# Changing a minibinder against mouse Ly6K

The target is the UPAR/Ly6 domain of mouse lymphocyte antigen 6K: LTCHVCEAQNSYACSNPSQCPGEKKFCLLAVTRIFERFFYVSKQCTRRCPTPVVSPPSTNPPSEPKEFLIEKPMPFLFYKCCQWDSCNGEGPPTDQL

The starting binder has 81 residues: SRAELRREYLGIANELRGYARELPPGDAREALRMRRELRRWFNRAIPYAEIEGMDRLIRRILRAVRRFVREYFREVRAANQ

Predicted structure:
């Protein structure tokens, strides 16, 4: 699996396709605004991908927490997990959440 | 851990209060506004620190916030001279 792995502030324009380690089976895009003038974008490989509804458990999760928490508003404007190559490259629409 | 994240947050909040003490009233109000915004964000983020990977993400965000705050107020001070 190939994901973008990069961090940026006040910009969605980070791009860095990278091969994920074998244990990390998801791409993650997280966007959060802290101040009126400051938002943060993180793109990374991740082993765990919480979803708003149901996530199939990993077949080998004995050392993992099983917590699943998407029902409440998160501090993130946008939080996306996906499973195809470079799927975490696009940011949210110009209409900021 | 939550304790470590809270310590980093409090360090930034204290720096913002310090800027408010030394700057003219308009800039001081902005520093105090940013302190309130950071507190609001942190209170929403900290419950998620128990999820694997989220504590590290929150920490990276806090470090980026600290750099931004320091750079922002460095420029504010320069503009006041």
């Amino acid at each position: 699996l190939t994901c973008h792995v990069c961090e940026a502030q006040n910009s969605y324009a980070c791009s860095n396709p990278s091969q994920c380690p074998g244990e990390k089976k998801f791409c993650l895009l997280a966007v959060t605004r802290i101040f009126e003038r400051f938002f943060y974008v993180s793109k990374q490989c991740t082993r765990r991908c919480p979803t708003p509804v149901v996530s199939p458990p990993s077949t080998n999760p004995p050392s993992e927490p099983k917590e699943f928490l998407i029902e409440k508003p998160m501090p993130f404007l946008f939080y996306k997990c996906c499973q195809w190559d470079s799927c975490n490259g696009e940011g949210p629409p110009t209409d900021q959440l | 851990s939550r304790a470590e994240l809270r310590r980093e947050y409090l360090g930034i909040a204290n720096e913002l209060r310090g800027y408010a003490r030394e700057l003219p009233p308009g800039d001081a109000r902005e520093a105090l506004r940013m302190r309130r915004e950071l507190r609001r964000w942190f209170n929403r983020a900290i419950p998620y620190a128990e999820i694997e990977g989220m504590d590290r993400l929150i920490r990276r965000i806090l470090r980026a916030v600290r750099r931004f705050v320091r750079e922002y107020f460095r420029e504010v001070r320069a503009a006041n001279q």

The binder's second and third helices lie against the target's strands and neighboring loops. There the target offers hydrophobic side chains, including Ile34, Phe35, Phe38, Tyr40 and Tyr79, alongside charged Glu7, Glu36, Arg37 and Arg47.

All structures, and each change's effect on binding, are computed rather than measured. Every step changes the parent sequence, meaning the best binder so far.

## Step 1: Phe68 to Trp

Problem: Binder Phe68 rests against target Phe35, Arg37 and Phe38. How does Trp fare here?

Solution: The change is predicted to be helpful and is kept. Trp touches the same three residues, and its larger ring may cover them more fully.

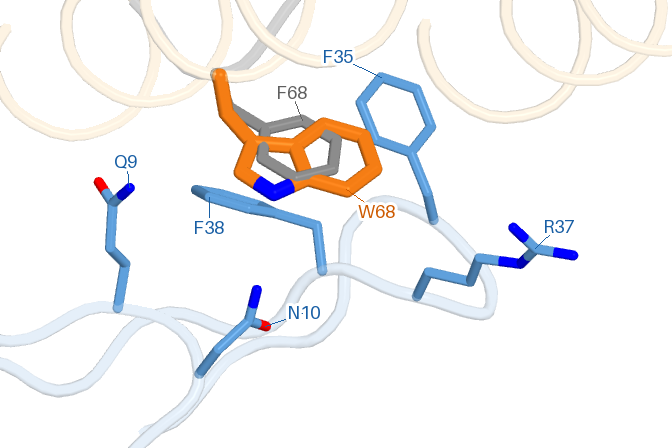
Phe68 to Trp near target Phe35, Arg37 and Phe38, with the old side chain gray, the new orange and the target's residues blue. Dashes in these pictures mark polar contacts in a single prediction; some don't hold up in repeat predictions, and the text doesn't count them.

## Step 2: Arg44 to Tyr

Problem: Binder Arg44 touches target Pro75. What happens with Tyr?

Solution: Predicted binding is about the same, so the parent sequence stays. Tyr hydrogen-bonds to the backbone of target Pro73 and Met74, but lost packing elsewhere may offset this.

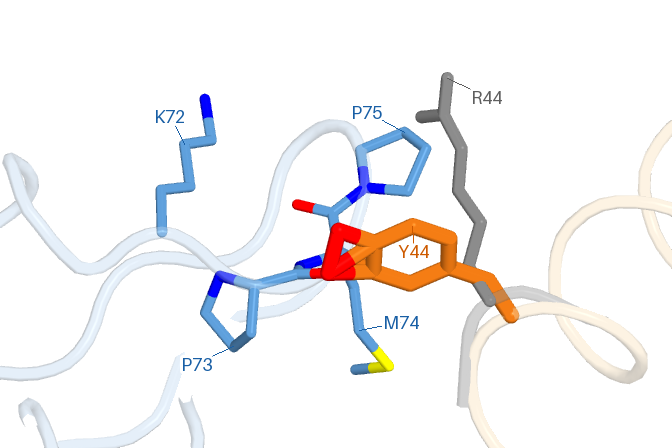
Arg44 to Tyr near target Pro73, Met74 and Pro75.

## Step 3: Glu37 to Met, Arg60 to Leu, Trp68 to His

Problem: Binder Glu37 touches target Phe35, Arg60 pairs with target Glu7, and Trp68 covers target Phe35, Arg37 and Phe38. What if they become Met, Leu and His?

Solution: The variant underperforms in silico. Met adds contact with target Glu36, but Leu loses the salt bridge and His misses target Arg37. Either loss could contribute.

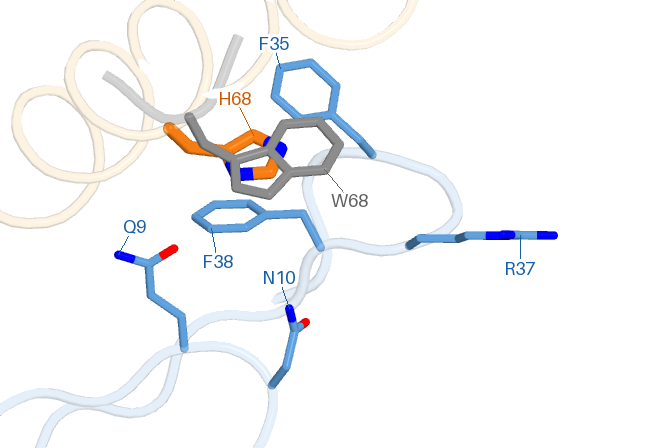
Trp68 to His near target Phe35, Arg37 and Phe38.

## Step 4: Ala45 to Leu, Tyr48 to Phe, Leu57 to His

Problem: Together, binder Ala45, Tyr48 and Leu57 cover target Met74, Pro75 and Phe76. How do Leu, Phe and His compare?

Solution: Predicted binding is weaker. The new side chains meet target Leu77, Phe68 and Tyr79, respectively. Polar His may suit this greasy area poorly despite its hydrogen bond, though no change is isolated.

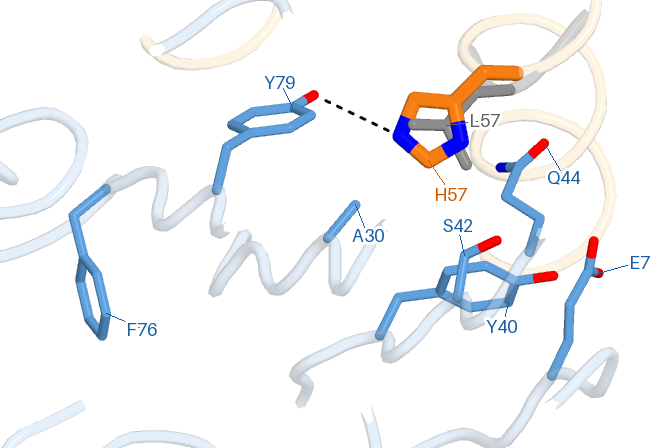
Leu57 to His near target Phe76 and Tyr79.

## Step 5: Glu37 to Phe, Tyr48 to Asp, Arg67 to Asn

Problem: Binder Glu37 meets target Phe35, Tyr48 lies on target Met74 and Pro75, and Arg67 grazes target Gln9. What do Phe, Asp and Asn bring?

Solution: The trio is predicted to boost binding and joins the parent sequence. Phe spans target Phe35 and Met74, Asp hydrogen-bonds to target Tyr79, and Asn has no lasting contact. The new bond and the removal of an acid near target Glu36 may both help.

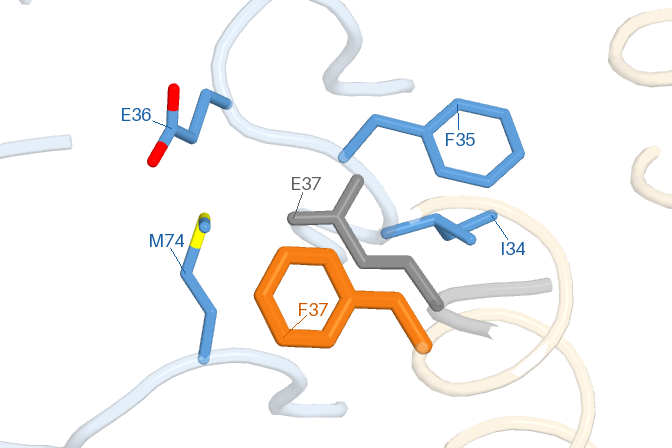
Glu37 to Phe near target Phe35, Glu36 and Met74.

## Step 6: Phe37 to Glu

Problem: Binder Phe37 spans target Phe35 and Met74. What if it alone reverts to Glu?

Solution: Predicted binding is probably weaker. Glu still touches target Phe35 but sits near target Glu36, suggesting charge repulsion.

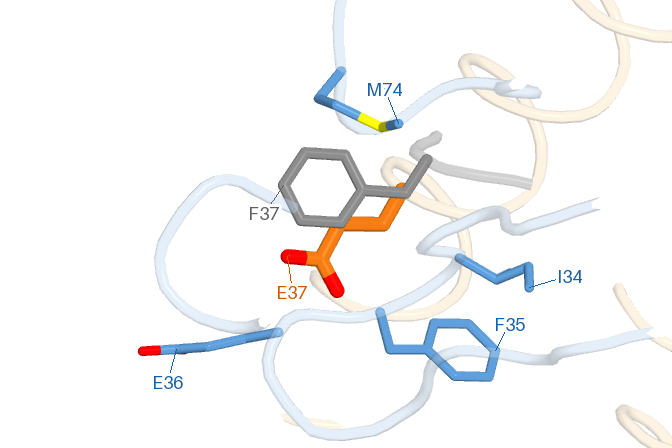
Phe37 to Glu near target Phe35, Glu36 and Met74.

## Step 7: Phe37 to Glu, Asp48 to Asn, Arg60 to Ile

Problem: Binder Phe37 touches target Phe35 and Met74, Asp48 bonds to target Tyr79, and Arg60 pairs with target Glu7. How do Glu, Asn and Ile fare?

Solution: This is expected to be a weaker binder. Glu approaches target Glu36, Asn bonds instead to target Met74's backbone, and Ile trades the salt bridge for contact with target Tyr40. Each could carry a cost.

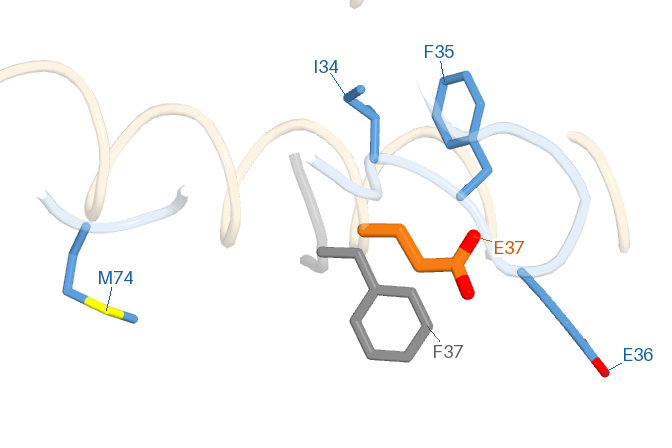
Phe37 to Glu beside target Ile34, Phe35 and Glu36.

## Step 8: Arg33 to His

Problem: Binder Arg33 forms a salt bridge with target Glu36. What does His do?

Solution: It is predicted to be harmful. His finds no stable partner, and binder Phe37 loses its packing. A long, positive side chain likely suits this acidic spot better.

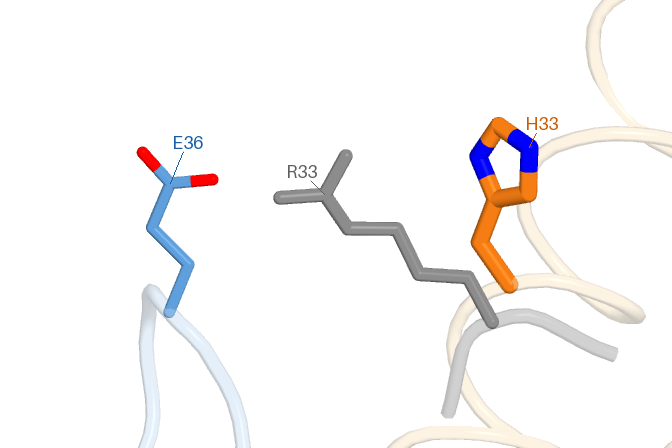
Arg33 to His near target Glu36.

## Step 9: Phe37 to Gln

Problem: Binder Phe37 lies against target Phe35 and Met74. How does Gln compare?

Solution: The change is predicted to be harmless, though Phe stays. Gln retains contact with target Phe35. Since it resembles Glu but is neutral, charge seems to be Glu's drawback.

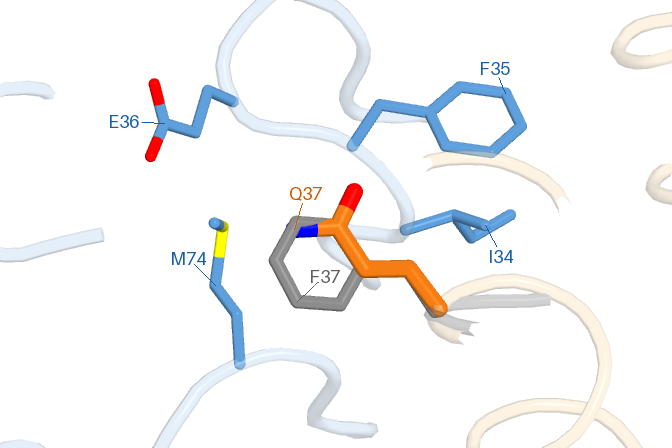
Phe37 to Gln near target Phe35, Glu36 and Met74.

## Step 10: Trp41 to Glu, Arg60 to His, Ala64 to Trp

Problem: Binder Trp41 hydrogen-bonds to target Thr32 and touches target Ile34 and Pro75. Binder Arg60 and Ala64 meet target Glu7 and Tyr40, respectively. What follows from Glu, His and Trp?

Solution: Predicted binding is far weaker, and the binder cannot be placed reliably. With no contacts to inspect, losing the Trp41 ring, breaking the salt bridge and crowding position 64 remain possible causes.

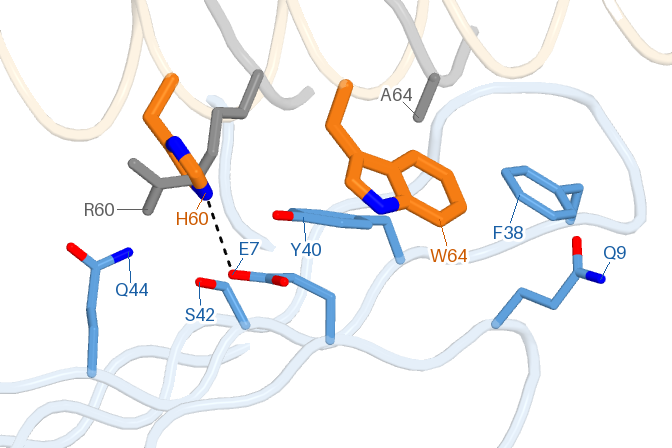
Arg60 to His and Ala64 to Trp near target Glu7 and Tyr40.

## Step 11: Phe37 to Ala

Problem: Binder Phe37 reaches target Phe35 and Met74. What if it shrinks to Ala?

Solution: Predicted binding holds steady, and the parent sequence stands. Ala only brushes the target, suggesting the ring is dispensable. Binder Arg33 also loses its salt bridge, so that bond alone may not explain step 8.

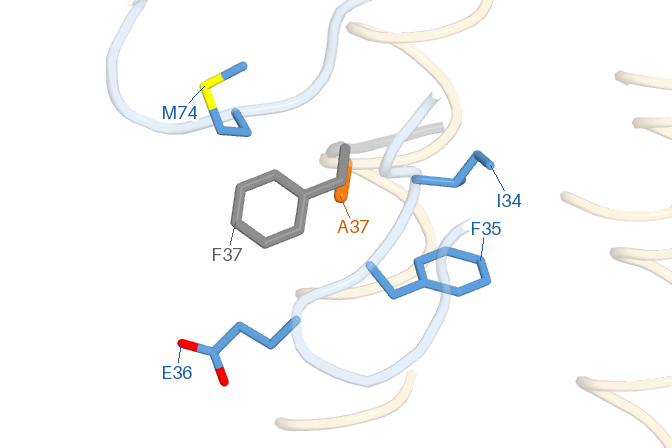
Phe37 to Ala near target Ile34, Phe35 and Met74.

## Step 12: Phe37 to Leu

Problem: How does Leu fare in place of binder Phe37, against target Phe35 and Met74?

Solution: It ties in silico and is not adopted. Leu keeps both contacts, consistent with a position that accepts varied uncharged residues.

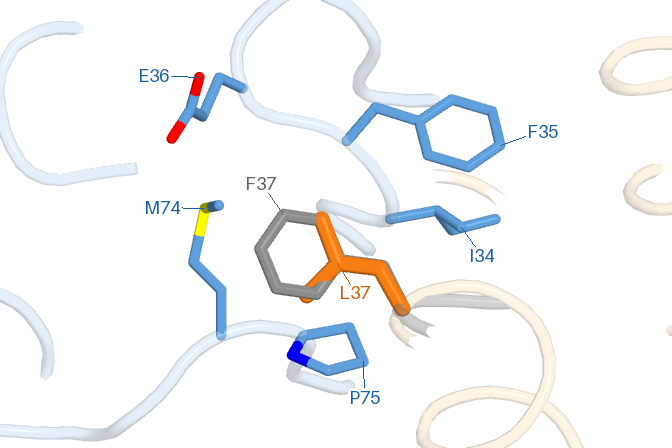
Phe37 to Leu near target Phe35 and Met74.

## Step 13: Val65 to Thr

Problem: Binder Val65, in the third helix, touches target Phe35 and Phe38. What does Thr do?

Solution: It slightly outperforms Val in silico and is kept. Similar in shape, Thr holds both contacts and adds target Ile34, perhaps through a closer fit.

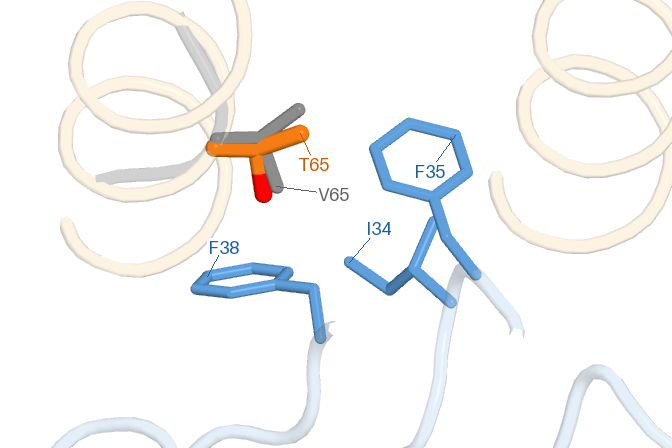
Val65 to Thr near target Ile34, Phe35 and Phe38.

## Step 14: Asp48 to Met

Problem: Binder Asp48 hydrogen-bonds to target Tyr79. What happens with Met?

Solution: The change is predicted to diminish binding. Met rests on target Leu77 and Tyr79, but this packing apparently cannot replace the hydrogen bond.

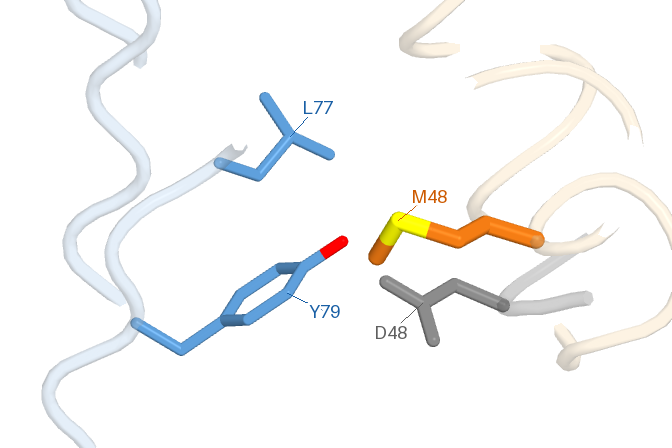
Asp48 to Met near target Leu77 and Tyr79.

## Step 15: Phe37 to Glu

Problem: In the parent sequence carrying Thr65, Phe37 touches target Met74. How does Glu fare now?

Solution: Predicted binding is weaker. Glu meets target Phe35 and again nears target Glu36, pointing to repulsion. Binder Asp48 also loses its hydrogen bond.

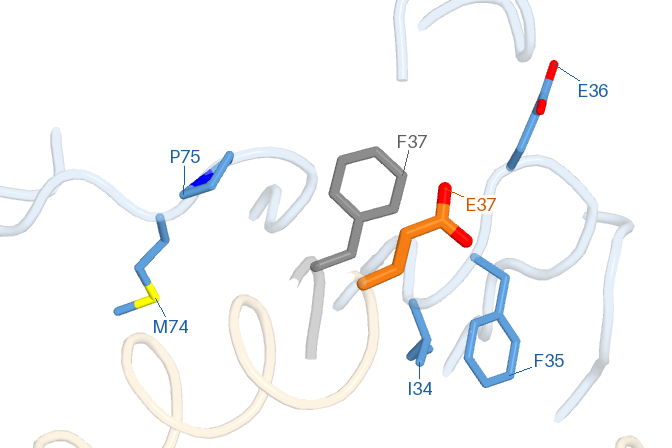
Phe37 to Glu near target Phe35, Glu36 and Met74.

## Step 16: Leu38 to Val, Glu52 to Tyr, Val69 to Ile

Problem: Binder Leu38 and Val69 touch target Phe35, while Glu52, in the binder's loop, pairs with target Arg47. What do Val, Tyr and Ile bring?

Solution: The set is predicted to be harmful. Val and Ile still touch target Phe35, while Tyr moves onto target Cys49 and Pro50. The lost salt bridge is one plausible cause.

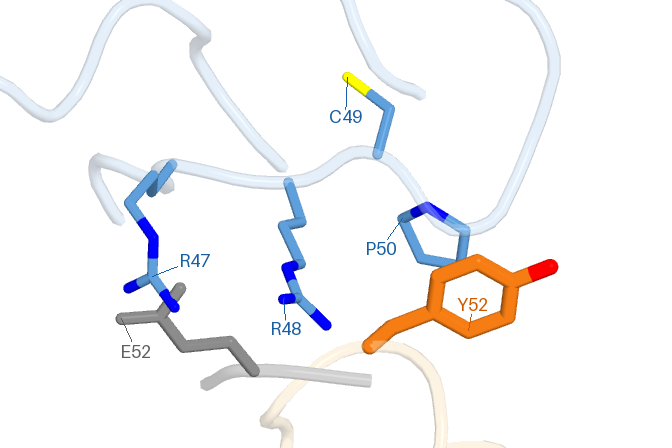
Glu52 to Tyr near target Arg47, Cys49 and Pro50.

## Step 17: Ile61 to Thr, Thr65 to Leu, Tyr72 to Gln

Problem: Binder Ile61 touches target Thr32 and Tyr40, Thr65 meets target Ile34, Phe35 and Phe38, and Tyr72 skims target Arg37. What if they become Thr, Leu and Gln?

Solution: A far weaker binder is expected. Thr keeps Ile's partners, Leu loses target Ile34, and Gln hydrogen-bonds to target Arg37. The binder's second helix loses some packing, but the contacts do not fully explain so large a drop.

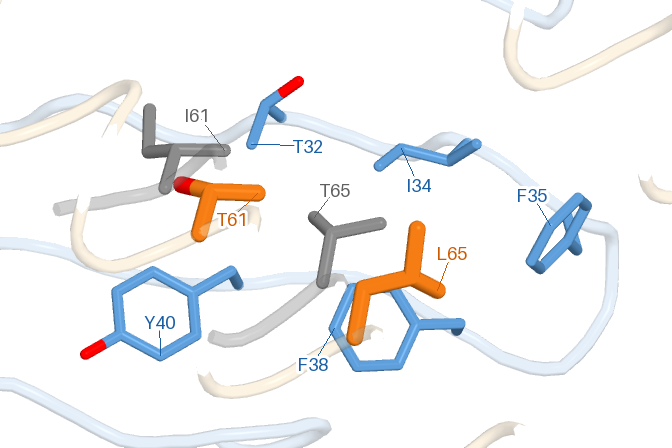
Ile61 to Thr and Thr65 to Leu near target Thr32, Ile34, Phe38 and Tyr40.

## Step 18: Ile51 to Val

Problem: Ile51, in the binder's loop, leans on target Pro50. How does Val compare?

Solution: It underperforms in silico. One carbon smaller, Val makes no consistent contact, probably because it cannot reach the proline.

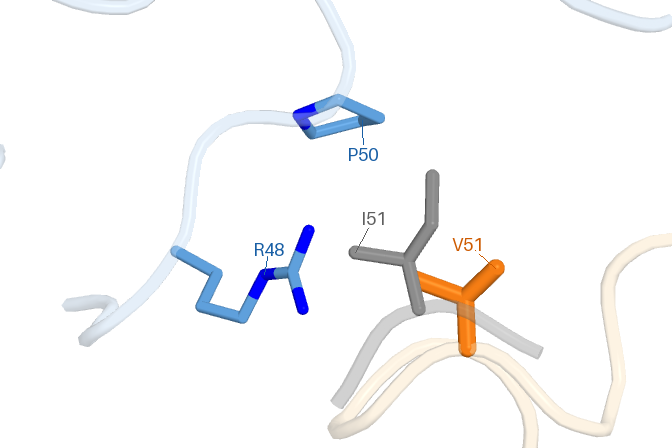
Ile51 to Val near target Arg48 and Pro50.

## Step 19: Trp68 to Arg

Problem: Binder Trp68 covers target Phe35, Arg37 and Phe38. What happens with Arg?

Solution: Predicted binding is essentially unchanged, and Trp stays. Arg touches only target Phe38, but new hydrogen bonds from binder Arg44 to the target's backbone may compensate.

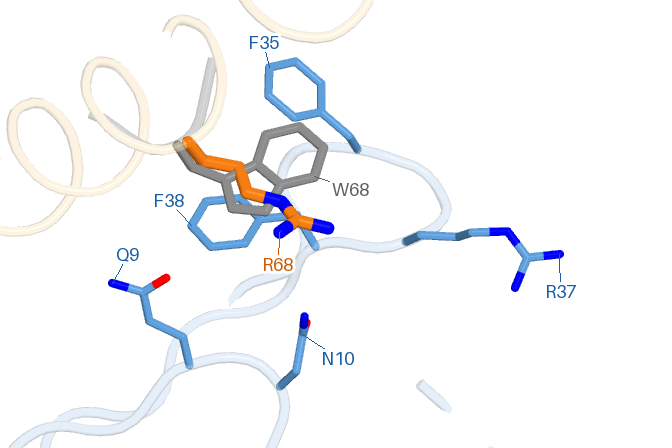
Trp68 to Arg near target Phe35, Arg37 and Phe38.

## The final design

The best design carries Glu37 to Phe, Tyr48 to Asp, Val65 to Thr, Arg67 to Asn and Phe68 to Trp. Its interface is confidently modelled, and it is expected to be a far stronger binder than the start.

Its sequence is: SRAELRREYLGIANELRGYARELPPGDAREALRMRRFLRRWFNRAIPDAEIEGMDRLIRRILRATRNWVREYFREVRAANQ

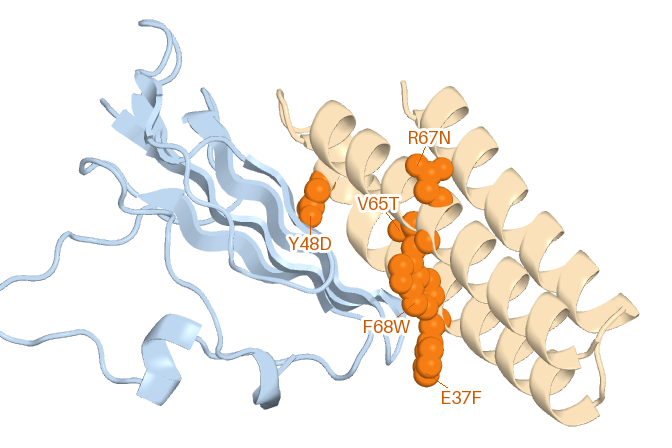
The final complex, with the target pale blue, the binder pale orange and the changed side chains as orange spheres.

## What this target wants

The predictions favor a largely hydrophobic center. Binder Met34, Leu38, Thr65, Trp68 and Val69 surround target Phe35, while binder Trp41, Ile61 and Ala64 cover target Thr32, Ile34 and Tyr40. Compact Thr suits binder position 65, and position 68 prefers Trp to Phe but also accepts Arg.

Around this center, they favor Arg at binder position 33, a hydrogen-bonding Asp at 48 and the reach of Ile at 51. The salt bridges from binder Glu52 and Arg60 look worth keeping, although neither residue is changed alone.

They disfavor Glu at binder position 37, where Phe, Leu, Gln and Ala all serve. The largest predicted losses come from combined changes at binder positions 41, 60 and 64, or 61, 65 and 72, which argues against reshaping several central contacts at once.